Design review of a minibinder against a Paenibacillaceae PilZ domain-containing protein

Target sequence: MINTRRTEPFRYSLNPPIAASLEIVSIDGQALPLKPAQIELIDISKSGCRVRTELNLHASSHVIRVLLHVRLSDENRTFSGEIRWQRELEPPNHHYGLHLELNDEEKEALNVELRGMAASRRIIVK

Starting binder sequence: DEEGKSIEELLEKLKEQIKKLGKESSEEGVKIFFKNLKAIAKKVSKEEDDKKYFKAIQLIVALLSAAKEKNFEKMEKLYEELKKVLQ

The predicted pose of the binder on its target:
Amino acid sequence: MINTRRTEPFRYSLNPPIAASLEIVSIDGQALPLKPAQIELIDISKSGCRVRTELNLHASSHVIRVLLHVRLSDENRTFSGEIRWQRELEPPNHHYGLHLELNDEEKEALNVELRGMAASRRIIVK
Amino acid sequence: DEEGKSIEELLEKLKEQIKKLGKESSEEGVKIFFKNLKAIAKKVSKEEDDKKYFKAIQLIVALLSAAKEKNFEKMEKLYEELKKVLQ
Repeated sequence: MINTRRTEPFRYSLNPPIAASLEIVSIDGQALPLKPAQIELIDISKSGCRVRTELNLHASSHVIRVLLHVRLSDENRTFSGEIRWQRELEPPNHHYGLHLELNDEEKEALNVELRGMAASRRIIVK
Repeated sequence: DEEGKSIEELLEKLKEQIKKLGKESSEEGVKIFFKNLKAIAKKVSKEEDDKKYFKAIQLIVALLSAAKEKNFEKMEKLYEELKKVLQ
């Protein structure tokens, strides 16, 4: 295994937050026919992100799988993922930490896009 | 076919299924509960009022949690709240 510090994920703060759509795929293995919720993407890395919404999903009690639909720069992207945590911040808002399921190629493509956005001063590296 | 049923009819079916589960819980009864709840979610997804929609979804998710805990008393309370939101 090659040990390199460049494999550590950088997390990019999005200021202002980017409007996105969160689709709930399943809750505890049960597919529900819910329409996508409009949410705000607060920060993102190649392995995870943080979103903000007034929707309370009670995520500490469930395994919730999602699709995140977002346009970071020029392309619409869809990320498959799972909610990892929920915090009540800035009431009535809830923040959700998502794990994003990306293979190595997809992670690199996302990293390149985020670095490009940071270079153009559209986002802030944390 | 649930497509032609009103939200009131679907809510009554859900109420009856919660009662049945409270008397005798079974895997088949839980599957019927999820089916009834999914039909309600489908109707709710047509709601144009986002505040009403978010409130209904929060109650639907809470019903799933209560069913997982087998807390039938809580399921009945959540059902009544859901009925209030959807009427």

The site on this PilZ domain-containing protein consisted mostly of loops, one running from Asp28 to Pro36 and another from Glu54 to His58. Ile27, Ser61, His62 and Ile64 of the target also lined it. The 87-residue binder met this surface with its second and third helices. Every structure described here, and every gain, loss or neutral effect, is a computational estimate and was not measured.

Each mutant was built on and compared with the working design, meaning the best one up to that point. Its edits were kept only where stated.

1. Lysine 68 was changed to tyrosine. From helix 3, the lysine had formed a salt bridge with target Asp28 and a hydrogen bond to the backbone of target Ser61. The edit was predicted to weaken binding. Tyr68 found no lasting partner, probably because a neutral ring could not replace a charged amine on a flexible stalk.

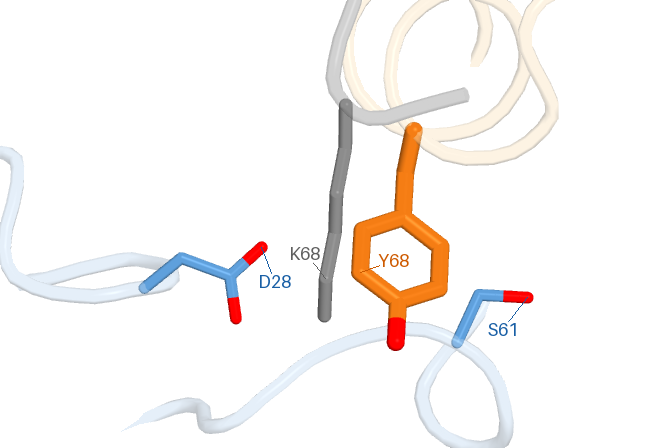
Lysine 68 to tyrosine beside target Asp28 and Ser61, with the old side chain gray, the new one orange and target residues blue. In every panel, a dashed line is a polar contact in that particular model; the discussion ignores those that don't recur across predictions.

2. Alanine 62, a helix 3 residue with no consistent target contact, was changed to histidine. Predicted binding stayed about the same. His62 lay against target His58 and hydrogen-bonded to it, a gain that may have been offset by the cost of taking polar groups out of water.

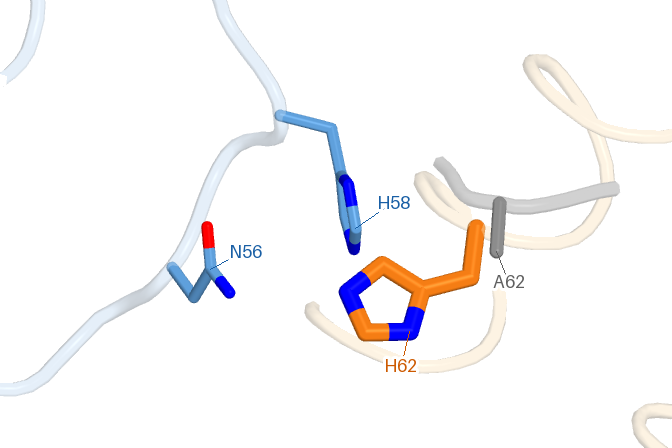
Alanine 62 to histidine, with target Asn56 and His58.

3. Alanine 41 became glycine and glutamate 47 became tryptophan, both in helix 2. The alanine had rested on target Pro33, and the glutamate's backbone had hydrogen-bonded to target Lys35. The pair was computed to be roughly neutral. Gly41 only grazed target Leu34, while Trp47 kept the backbone bond, which needs no particular side chain. Neither edit was tested alone.

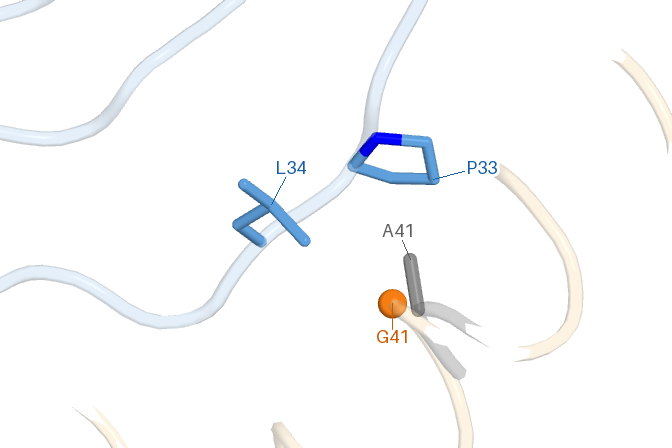
Alanine 41 to glycine, with target Pro33 and Leu34.

4. Phenylalanine 34, which leaned on target Gln30 from helix 2, was changed to glutamine. By the model, this mutant was less likely to bind. Gln34 hardly reached Gln30, and binder Ser45 lost its hydrogen bonds to the same loop. The ring had probably offered a broad surface that helped seat the helix.

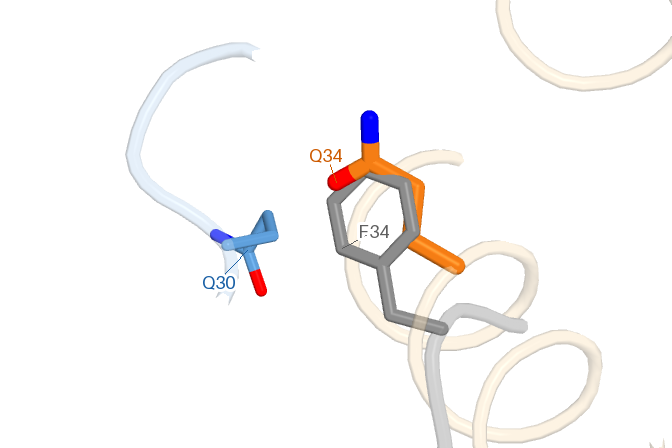
Phenylalanine 34 to glutamine, with target Gln30.

5. The same phenylalanine 34, lying against target Gln30, was changed to arginine. This was computed to be unfavorable. Arg34 made only glancing contact, and binder Lys38 lost its hydrogen bond to Gln30. Taken with the glutamine, this suggested that a flexible polar chain was a poor substitute for the ring.

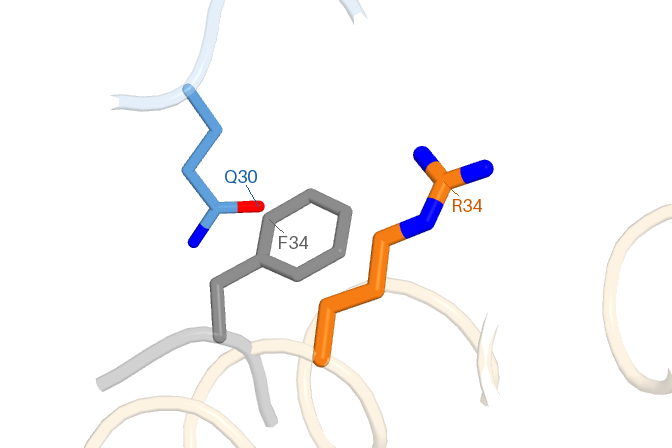
Phenylalanine 34 to arginine, with target Gln30.

6. Phenylalanine 54, in contact with target Leu55 from helix 3, was changed to leucine. The model saw little difference in binding. Leu54 kept that contact, so a smaller hydrophobic side chain appeared sufficient at this stage.

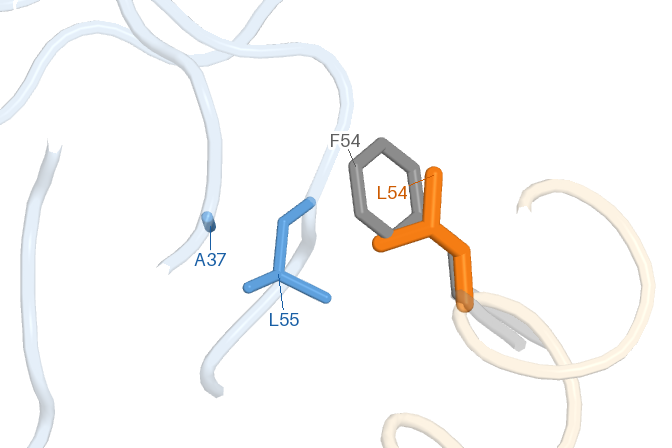
Phenylalanine 54 to leucine, with target Ala37 and Leu55.

7. Lysine 68, the partner of target Asp28 and the Ser61 backbone, was changed to histidine. The edit was predicted to diminish binding. His68 held neither interaction. Histidine is shorter and mostly uncharged, so this result, like the tyrosine, pointed to a need for reach and positive charge.

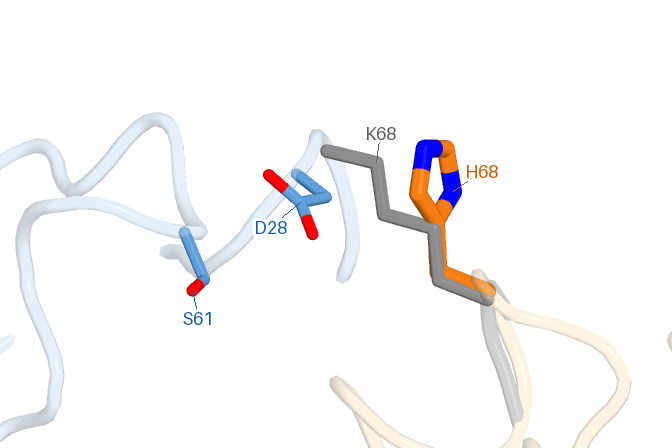
Lysine 68 to histidine, with target Asp28 and Ser61.

8. Lysine 38 became tyrosine and leucine 64 became phenylalanine. The lysine had hydrogen-bonded to target Gln30 and touched Pro33, and the leucine had sat against target Ile27. Together the edits were predicted to weaken binding. Both rings met target Leu32, and Tyr38 still touched Pro33, but the Gln30 and Ile27 contacts disappeared, as did the hydrogen bonds from binder Ser45. The added bulk may have displaced the loop, though neither edit could be singled out.

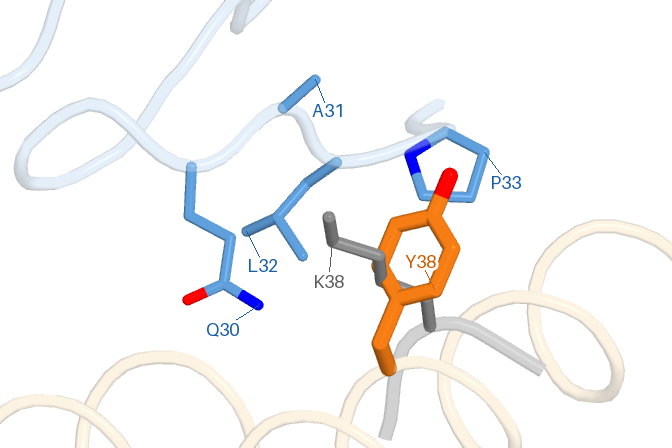
Lysine 38 to tyrosine, with target Gln30, Ala31, Leu32 and Pro33.

9. Glutamine 58, which touched target Asn56 from helix 3, was changed to glutamate. This was computed to be favorable, and the mutant became the working design. Glu58 touched the same residue, so the contacts did not explain the gain.

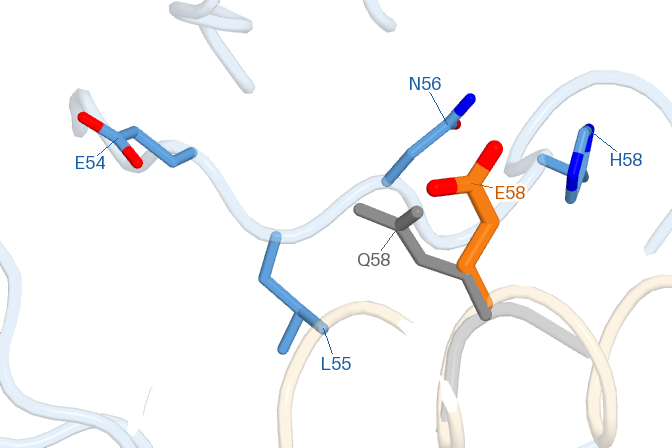
Glutamine 58 to glutamate, with target Glu54, Leu55, Asn56 and His58.

10. Aspartate 1 became serine and valine 61 became phenylalanine. The aspartate had no regular target contact, while the valine, in helix 3, had touched target Leu57 and His58. The pair was predicted to strengthen binding, and both edits were carried forward. Ser1 stayed clear of the target. Phe61 reached among target Ile27, Leu32, Leu34, Leu57 and Ile64, and its backbone hydrogen-bonded to target His62. Filling this hydrophobic pocket was the likely benefit, although the edits were not separated.

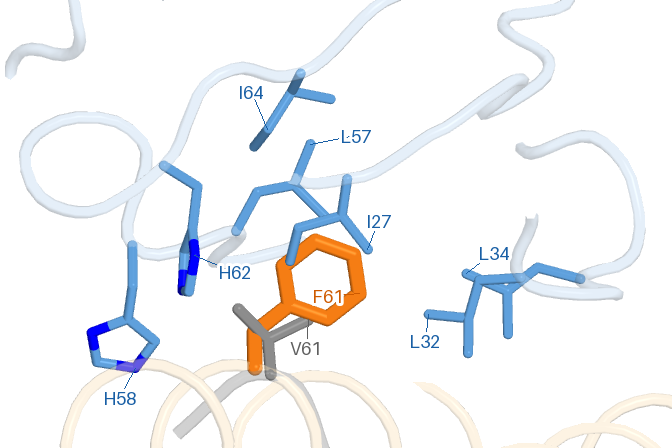
Valine 61 to phenylalanine, with target Ile27, Leu32, Leu34, Leu57, His58, His62 and Ile64.

11. Phenylalanine 61, now nestled among those target leucines and isoleucines, was changed to histidine. The mutant was far less likely to bind, by the model, which could not place it reliably on the target. Burying a polar ring among hydrocarbon side chains would probably leave its nitrogens without hydrogen-bond partners.

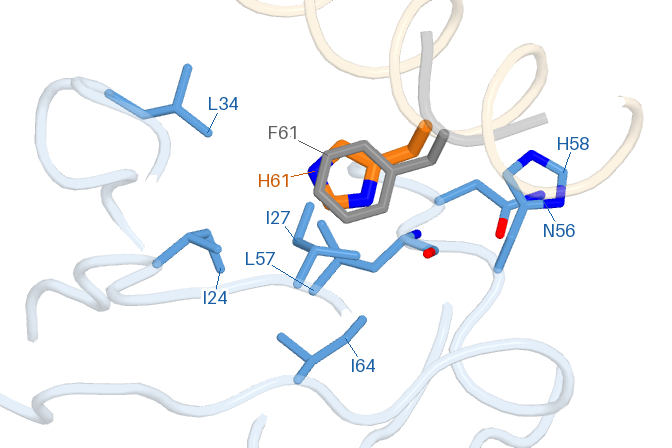
Phenylalanine 61 to histidine, with target Ile24, Ile27, Leu34, Asn56, Leu57, His58 and Ile64.

12. Isoleucine 57, which lay against target Leu34 and Leu55 from helix 3, was changed to arginine. This was computed to be strongly unfavorable, and no trustworthy bound arrangement emerged. A long, charged side chain presumably could not be accommodated between the two leucines.

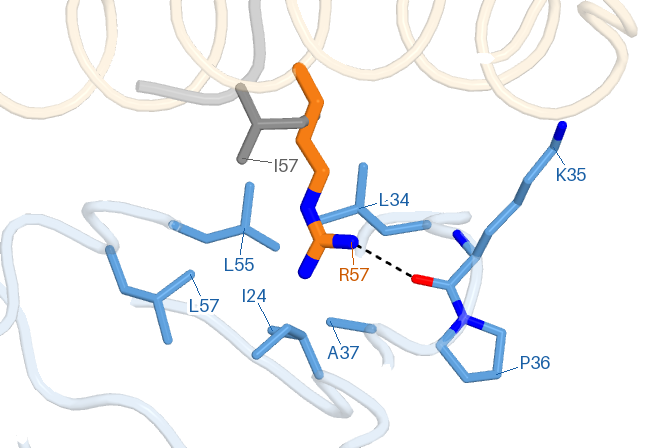
Isoleucine 57 to arginine, with target Ile24, Leu34, Lys35, Pro36, Ala37, Leu55 and Leu57.

13. Serine 65, hydrogen-bonded from helix 3 to target Ser61, was changed to alanine. The edit was predicted to boost binding and entered the working design. Ala65 only brushed target Ser61 and His62, while target Lys35 gained a salt bridge with binder Asp50 and a contact with binder Phe54. Alanine's preference for helices, or a small shift in seating, may have outweighed the lost hydrogen bond.

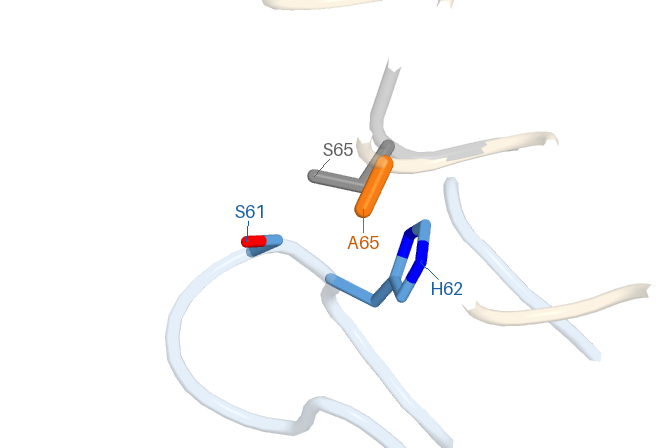
Serine 65 to alanine, with target Ser61 and His62.

14. Glutamate 58 was changed back to glutamine. By now the glutamate touched target Leu55 and Asn56 and hydrogen-bonded to the Asn56 backbone. The reversal was predicted to diminish binding. Gln58 kept the hydrogen bond and the Leu55 contact but no longer rested against Asn56. Glutamate had thus been preferred in two backgrounds, perhaps for its charge, although it formed no salt bridge with the target.

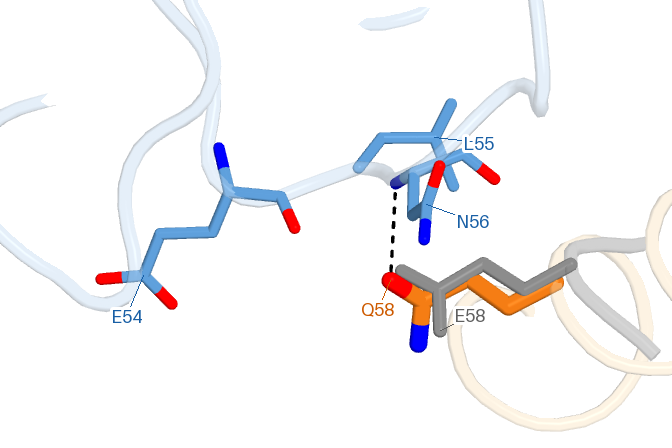
Glutamate 58 to glutamine, with target Glu54, Leu55 and Asn56.

15. Serine 45, a helix 2 residue whose backbone hydrogen-bonded to target Lys35, was changed to glycine. By the model, the mutant was more likely to bind, and it became the working design. Gly45 made only faint contact with Lys35, and nothing new formed elsewhere. The contacts left the gain unexplained, though removing the side chain may have eased crowding beside the loop.

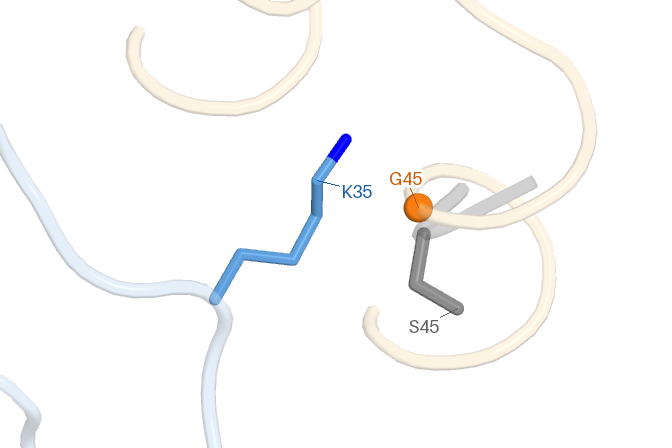
Serine 45 to glycine, with target Lys35.

16. Leucine 64, resting on target Ile27 from helix 3, was changed to glycine. The edit was computed to be unfavorable. Gly64 lost Ile27 and scarcely touched target His62. Binder Phe34 also came away from target Gln30, and binder Phe61 from target Leu32. Glycine probably left a gap beside the pocket and may have loosened the helix.

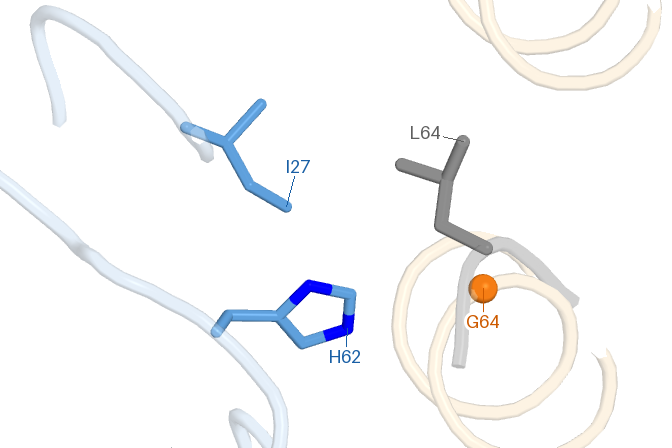
Leucine 64 to glycine, with target Ile27 and His62.

17. Phenylalanine 54 was changed to isoleucine. In this working design the ring spanned target Lys35, Pro36, Ala37 and Leu55. The edit was predicted to weaken binding. Ile54 touched only target Glu54 and Leu55, and binder Glu58 lost its hydrogen bond to the target Asn56 backbone. Since leucine had been tolerated earlier, the cause may have been isoleucine's branching close to the backbone, or the wider role the ring had since acquired.

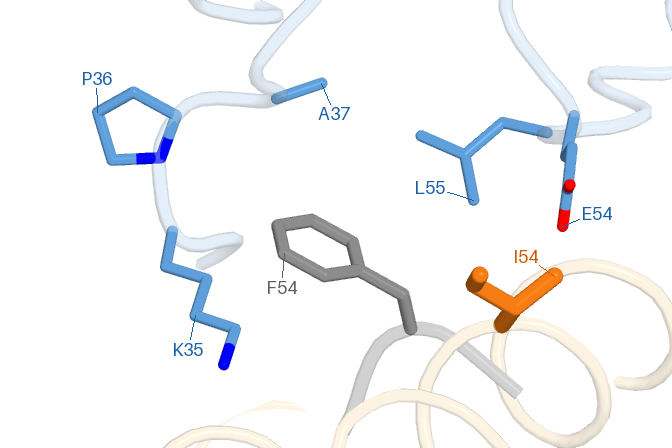
Phenylalanine 54 to isoleucine, with target Lys35, Pro36, Ala37, Glu54 and Leu55.

18. Tyrosine 53 was changed to aspartate. From helix 3, the tyrosine had lain along target Lys35 and hydrogen-bonded to its backbone. The edit was predicted to diminish binding sharply. Asp53 formed a salt bridge with Lys35 but lost the backbone bond, and binder Phe34 and Lys38 lost contacts with target Ile27 and Ala31, respectively. An exposed charge pair was apparently no substitute for a long ring fastened to the loop's main chain.

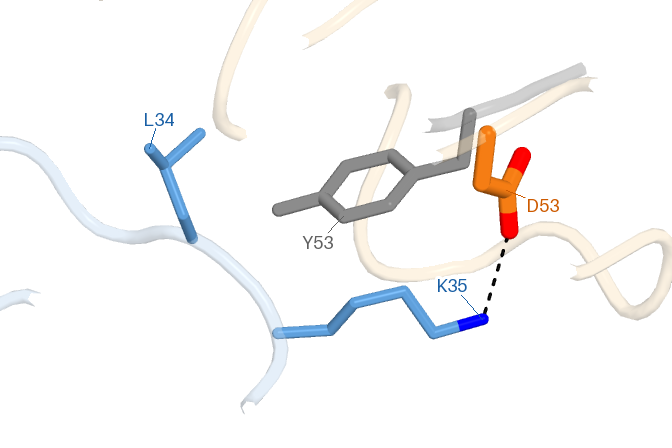
Tyrosine 53 to aspartate, with target Leu34 and Lys35.

The best design overall was mutant 15, which carried aspartate 1 to serine, serine 45 to glycine, glutamine 58 to glutamate, valine 61 to phenylalanine and serine 65 to alanine. Its interface was modelled with confidence, and it was predicted to be far more likely to bind than the starting design.

Final binder sequence: SEEGKSIEELLEKLKEQIKKLGKESSEEGVKIFFKNLKAIAKKVGKEEDDKKYFKAIELIFALLAAAKEKNFEKMEKLYEELKKVLQ

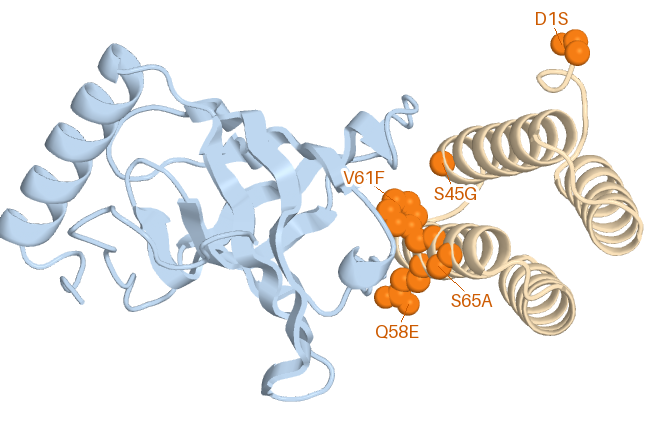
The whole final complex, with the target pale blue, the binder pale orange and side chains that differ from the start as orange spheres.

The predictions favored a hydrophobic center on the binder's third helix: Phe61 in the pocket formed by target Ile27, Leu32, Leu34, Leu57 and Ile64, flanked by Ile57 on target Leu34 and Leu64 on target Ile27. Binder Phe34 covered target Ile27, Gln30 and Leu32, and binder Phe54 bridged the two loops, with leucine tolerated there in an earlier background. Around this center, the model preferred Tyr53 for the target Lys35 backbone, Lys68 for target Asp28, glutamate at 58, and small residues at binder positions 45 and 65.

The largest predicted losses came from putting polar or charged side chains at binder positions 53, 57 and 61. The predictions also argued against flexible polar residues at 34, isoleucine at 54, glycine at 64, neutral rings at 68, and rings at 38 and 64 together. An added hydrogen bond or salt bridge was not in itself enough to improve predicted binding.